The binder, a nanobody, covers a patch of strands, loops and helix on coproporphyrinogen III oxidase from Fusobacterium. Every structure here is modelled, and every effect is computed rather than measured.

Target: MLKHDFGIIGEKKEVFLEDNLILYMIDSFEWIKTLSGLEENVEKYGLNYHGITYFKGESITKLKNIILHWINIFSLGEDVIELRGMYYINSGKHSYGKYKKKYLIESLEKLVILCEKAEKENKIIKHWGI

Starting binder: QVQLQESGGGLVQPGGSLRLSCAASGSISSFDRLGWYRQPPGKQREWVATISSDGSLDYADSVKGRFAISRDNAKNTVYLQMNDLKPEDTAVYYCNARRYKAMSWGQGTQVTVSS

Structure prediction before any mutation:
Amino acid sequence: MLKHDFGIIGEKKEVFLEDNLILYMIDSFEWIKTLSGLEENVEKYGLNYHGITYFKGESITKLKNIILHWINIFSLGEDVIELRGMYYINSGKHSYGKYKKKYLIESLEKLVILCEKAEKENKIIKHWGI
Amino acid sequence: QVQLQESGGGLVQPGGSLRLSCAASGSISSFDRLGWYRQPPGKQREWVATISSDGSLDYADSVKGRFAISRDNAKNTVYLQMNDLKPEDTAVYYCNARRYKAMSWGQGTQVTVSS
Repeated sequence: MLKHDFGIIGEKKEVFLEDNLILYMIDSFEWIKTLSGLEENVEKYGLNYHGITYFKGESITKLKNIILHWINIFSLGEDVIELRGMYYINSGKHSYGKYKKKYLIESLEKLVILCEKAEKENKIIKHWGI
Repeated sequence: QVQLQESGGGLVQPGGSLRLSCAASGSISSFDRLGWYRQPPGKQREWVATISSDGSLDYADSVKGRFAISRDNAKNTVYLQMNDLKPEDTAVYYCNARRYKAMSWGQGTQVTVSS
């Protein structure tokens, strides 16, 4: 399973999201224009699951709004939420995780706060899946 | 369905080179991403390099300029050319293939960089 960290370039603070949580939401990220590099400014869509993704300008606002709607969706769930993740071809099984709803929502709220700060300061958010 | 097997690991002196191979039991052309990961001693697995179906190449900062990922679709093989090896590159190296939300891992090959 990958680790997914989000941070503002030039700052130490990072927000971690669970791999199964990222995978659960990942199709909705395809609606966001993103960059794979800062210097070449190559435009893409969605999250680079294995590697680095940059969010800049209006893309940060769209990320924030998508995450806010996911918070509302998860708020409708039970106290413990099971998320189905990656299908592992070797074993023929999906990754599953059981998470406290509060934990999932708190991690998403931290990302919203990160987005709000980046918006206000006109900064860039870097995601990396490792 | 698809099985991956790494080879080419070994013991090498600092500054040396190795070429890792990852043989697939089926077609690699159907995967969105092919990549290499490594697990250093006592650390968690970390991403090294990716080659995407559109030909895009991505590298971790720690290996840029020293490592090169490539593929040979006819041989169903992914390669990692590792040059200017450093003690920090010591790890078990894993091949990975991903198609959408499905992935396969190899068993790993040990690379040790030691004087």

Numbering runs sequentially along each chain, not by an antibody scheme. Each trial mutates the parent sequence, the best binder so far.

## Trial 1

Problem: What happens with lysine in place of Arg33, leucine of Tyr100, proline of Lys101 and valine of Met103?

Solution: Predicted binding is weaker, with no reliable pose. In the binder's CDR3 loop, Lys101 pairs backbones with target Tyr87. Proline lacks an amide hydrogen and may disrupt that pairing.

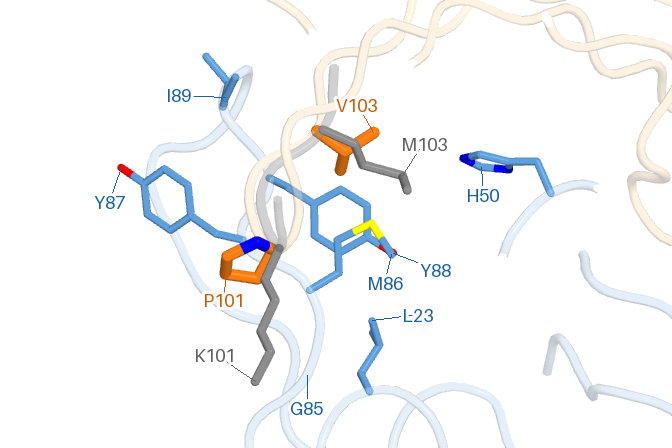
Val103 and Pro101 near target Leu23 and Tyr87, with old side chains gray, new ones orange and target residues blue. The close-ups each come from a single predicted structure, whose polar contacts are dashed; the description keeps to bonds found in a majority of the models.

## Trial 2

Problem: What about aspartate in place of Asn96, isoleucine of both Tyr100 and Lys101, and tyrosine of Met103?

Solution: These are predicted to weaken binding, and the pose is uncertain. Isoleucine cannot reproduce Tyr100's hydrogen bond to target Asp27, one possible cause among several.

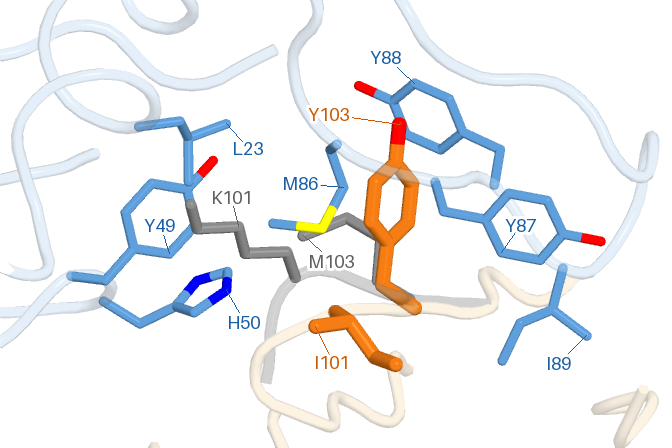
Tyr103 and Ile101 on the parent's pose, near target Leu23 and Met86.

## Trial 3

Problem: How does threonine in place of Asn96, serine of Lys101 and methionine of Ala102 fare?

Solution: Predicted binding is weaker, without a dependable pose. Ala102 rests against target Tyr87 and Ile89, where methionine may be too bulky.

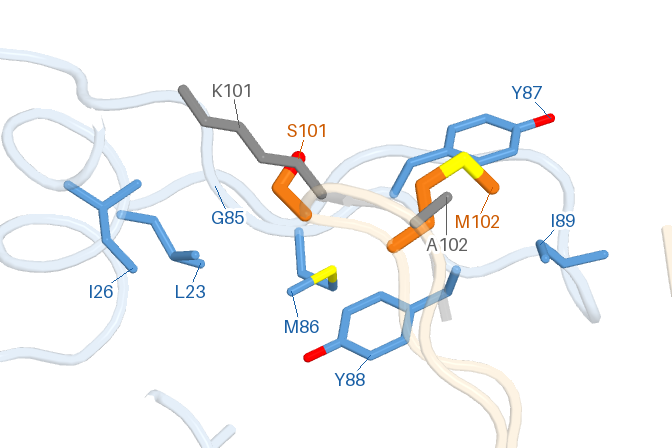
Ser101 and Met102 on the parent's pose, near target Tyr87 and Ile89.

## Trial 4

Problem: What does tyrosine in place of Asn96 do?

Solution: Predicted binding is much stronger, and this becomes the parent sequence. Asn96, in CDR3, only grazes target His50, whereas tyrosine packs against it, probably because its ring reaches farther and offers a broad face. Binder Trp47 also meets that histidine, while Ser56 and Asp61 gain polar contacts with target Lys44 and Lys126, respectively.

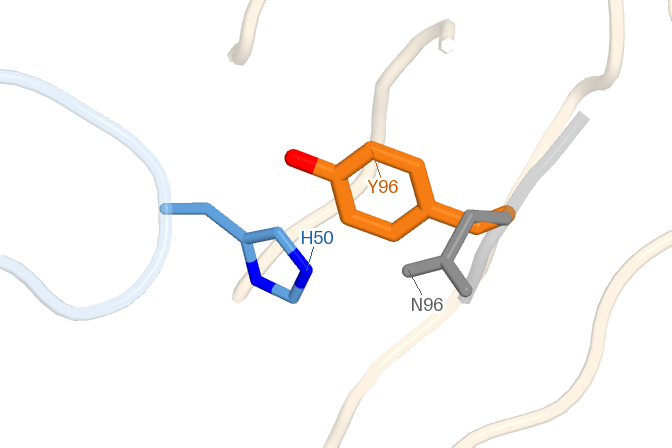
Tyr96 with target His50.

## Trial 5

Problem: What follows from asparagine in place of Tyr96, methionine of Arg98, arginine of Lys101 and glutamine of Met103?

Solution: Predicted binding is far weaker, and no convincing pose emerges. Reversing the previous gain at target His50 may be explanation enough.

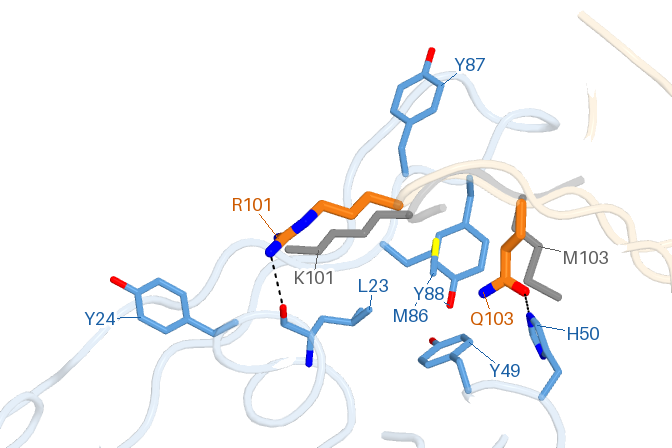
Gln103 and Arg101 near target Leu23 and Met86.

## Trial 6

Problem: What about isoleucine in place of Ser30, tyrosine of Ser52, glutamine of Asp58 and valine of Met103?

Solution: The set is predicted to strengthen binding and is carried forward. In CDR2, Tyr52 hydrogen-bonds to target Asn48, where serine had no stable contact. Gln58 keeps aspartate's bond to the target's Ile52 backbone and adds bonds to target Ser36 and Asn48.

Val103, a natural strand former, keeps the backbone pairing with target Tyr87 and Ile89, and packs against Met86 and Tyr88. Position 30 makes no lasting contact either way. No mutation earns individual credit.

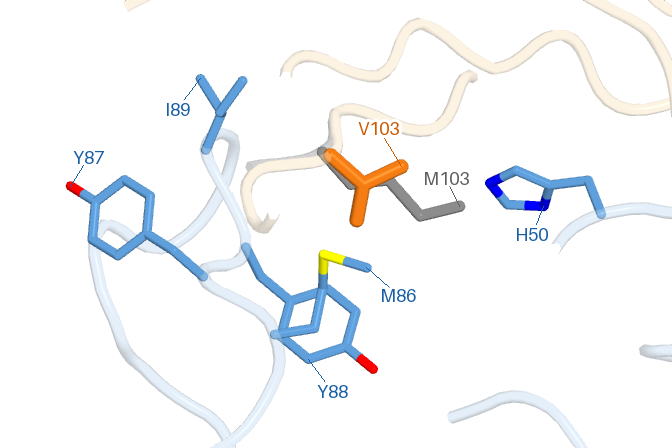
Val103 near target Met86 and Tyr88.

## Trial 7

Problem: How does isoleucine in place of Thr50, glutamate of Tyr96, proline of Tyr100 and serine of Lys101 fare?

Solution: Predicted binding is much weaker, with the pose unresolved. Glutamate removes the ring beside target His50, and proline may distort CDR3.

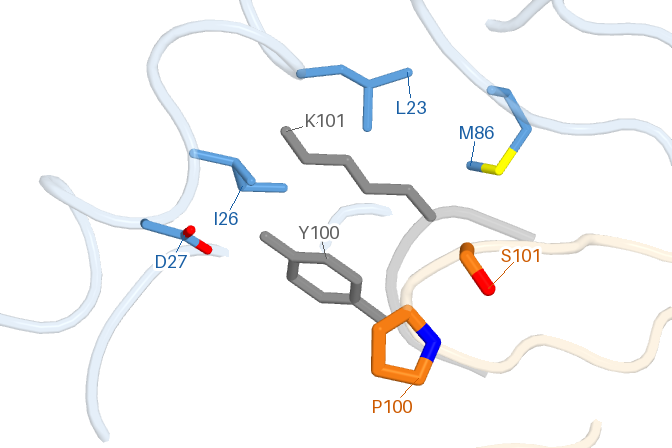
Ser101 and Pro100 on the parent's pose, near target Leu23 and Asp27.

## Trial 8

Problem: What happens with phenylalanine in place of both Tyr52 and Tyr100, and valine of Tyr96?

Solution: Predicted binding is weaker. Without hydroxyls, Phe52 merely packs against target Asn48 and Phe100 loses its hold on target Asp27. Val96 hardly reaches target His50. Any of these losses could matter.

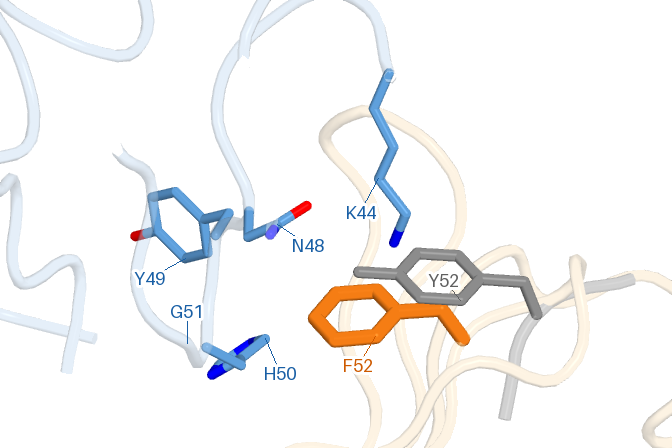
Phe52 near target Asn48 and Tyr49.

## Trial 9

Problem: What about aspartate in place of Tyr96, asparagine of Tyr100, leucine of Ala102 and tryptophan of Ser104?

Solution: They are predicted to weaken binding greatly, leaving no trustworthy pose. Tyr96's ring is gone, and larger side chains may crowd target Ile89, which Ala102 and Ser104 both touch.

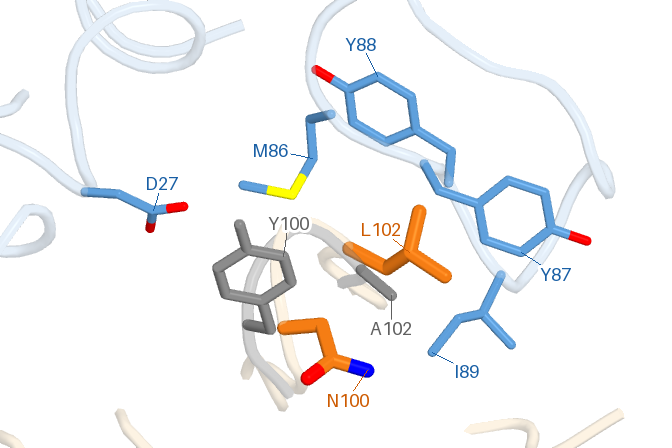
Leu102 and Asn100 on the parent's pose, near target Asp27 and Tyr87.

## Trial 10

Problem: What follows from serine in place of Tyr52, aspartate of Gln58, asparagine of Tyr96 and methionine of Val103?

Solution: Predicted binding is far weaker, and the pose is doubtful. All four restore starting residues, presumably surrendering the gains at target Asn48 and His50.

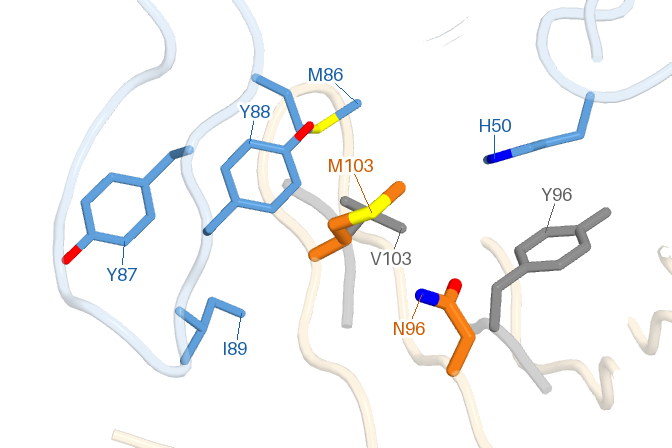
Met103 and Asn96 near target His50 and Met86.

## Trial 11

Problem: What does threonine in place of Ser56 do?

Solution: It is predicted to weaken binding. This CDR2 serine hydrogen-bonds to target Lys44, whereas threonine only packs there. Binder Lys64 also loses its salt bridge to target Glu40. The extra methyl may shift the local fit.

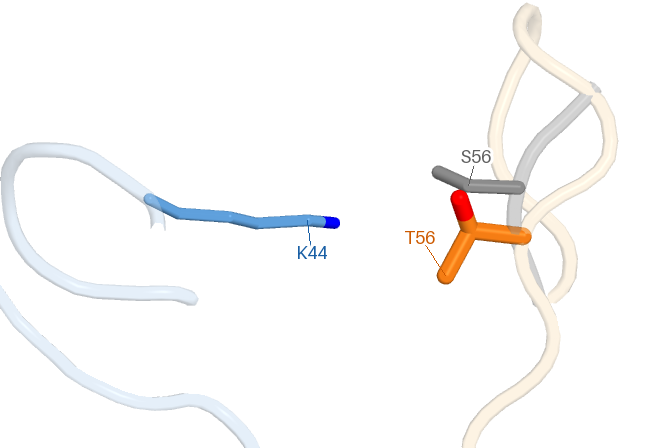
Thr56 with target Lys44.

## Trial 12

Problem: How does threonine in place of Ser56, arginine of Tyr96 and aspartate of Lys101 fare?

Solution: Predicted binding is much weaker, with no credible pose. Besides the ring lost at target His50, aspartate is probably too short to replace Lys101's hydrogen bond to the target's Leu23 backbone.

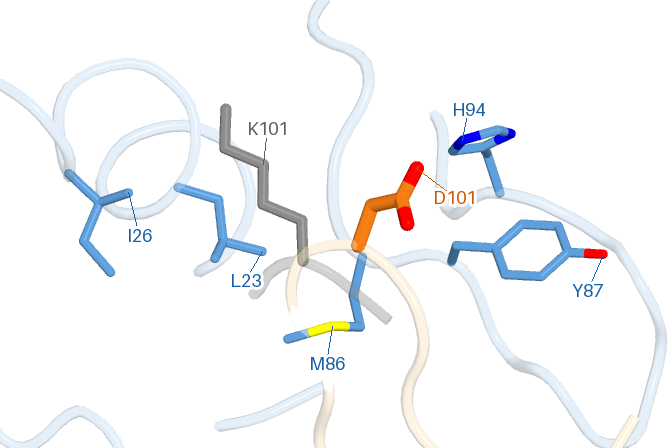
Asp101 on the parent's pose, near target Leu23 and Tyr87.

## Trial 13

Problem: What happens with serine in place of Arg33, threonine of Ser56 and methionine of Arg98?

Solution: Predicted binding is stronger, giving a new parent sequence. Arg98 lies against target Tyr49 and His50; uncharged Met98 lies against Tyr49 and Met86, plausibly suiting that hydrophobic pair. Ser33, in CDR1, gives up arginine's bond to the target's Asn48 backbone, while binder Tyr52 now packs against Asn48 and bonds to the Tyr49 backbone.

Thr56 makes only glancing contacts and is unfavorable alone, so the gain probably involves position 33, 98 or both.

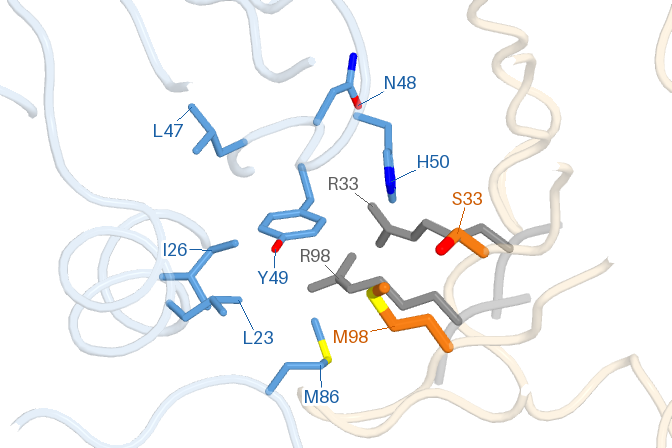
Met98 and Ser33 near target Asn48, Tyr49 and Met86.

## Trial 14

Problem: What about aspartate in place of Thr50, lysine of Thr56 and phenylalanine of Lys101?

Solution: These are predicted to weaken binding sharply, and the pose is unreliable. Lys56 may repel target Lys44, and phenylalanine's side chain cannot hydrogen-bond to the target's Leu23 backbone.

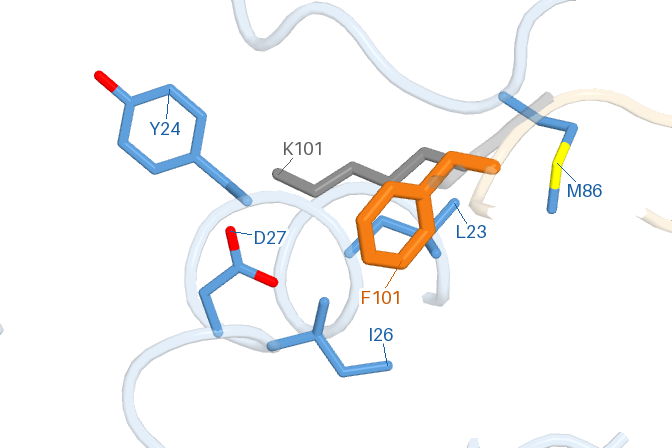
Phe101 near target Leu23 and Ile26.

## Trial 15

Problem: What does threonine in place of Asp54 do?

Solution: Predicted binding is essentially unchanged, and the parent sequence stays. This CDR2 position loses its salt bridge to target Lys44, suggesting that the pair adds little, as is common for charges exposed to water.

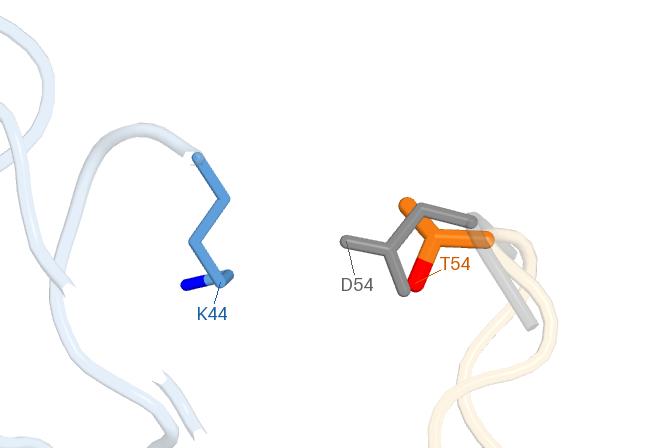
Thr54 with target Lys44.

## Trial 16

Problem: What follows from glycine in place of Tyr100?

Solution: Predicted binding is weaker. Neither residue holds a steady target contact here, so direct contacts do not explain it. Glycine may loosen CDR3, consistent with Tyr96 losing a hydrogen bond to target His50.

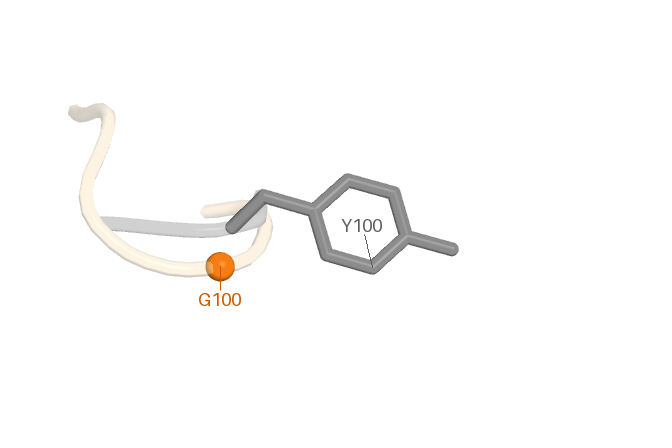
Gly100, with no target residue close enough to draw.

## What the target wants

The best design comes from trial 13, with a confident modelled interface and much stronger predicted binding than the start. It carries Ile30, Ser33, Tyr52, Thr56, Gln58, Tyr96, Met98 and Val103.

Final binder: QVQLQESGGGLVQPGGSLRLSCAASGSISIFDSLGWYRQPPGKQREWVATIYSDGTLQYADSVKGRFAISRDNAKNTVYLQMNDLKPEDTAVYYCYAMRYKAVSWGQGTQVTVSS

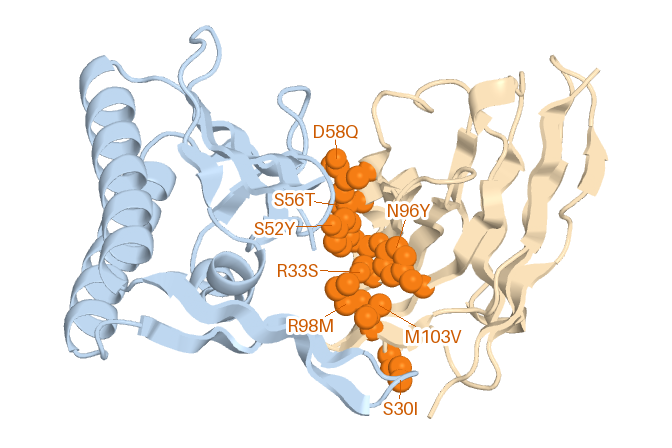
The final complex, target pale blue and binder pale orange, with changed side chains as orange spheres.

The predictions most clearly favor tyrosine at binder position 96, joining framework Tyr37 and Trp47 around target His50. They also favor a CDR3 whose backbone pairs with target Tyr87 and Ile89, with small residues at 102 and 104 and hydrophobic ones at 98 and 103 against target Met86. In CDR2, they favor Tyr52 and Gln58, which combine packing with hydrogen bonds to the target's backbone. These side-chain preferences, Tyr96 aside, rest on grouped mutations.

The predictions argue against removing the ring at 96 or putting glycine at 100. Replacing Lys101 also looks risky: every such variant loses a reliable pose, though always alongside other mutations. The charge at 54 appears dispensable.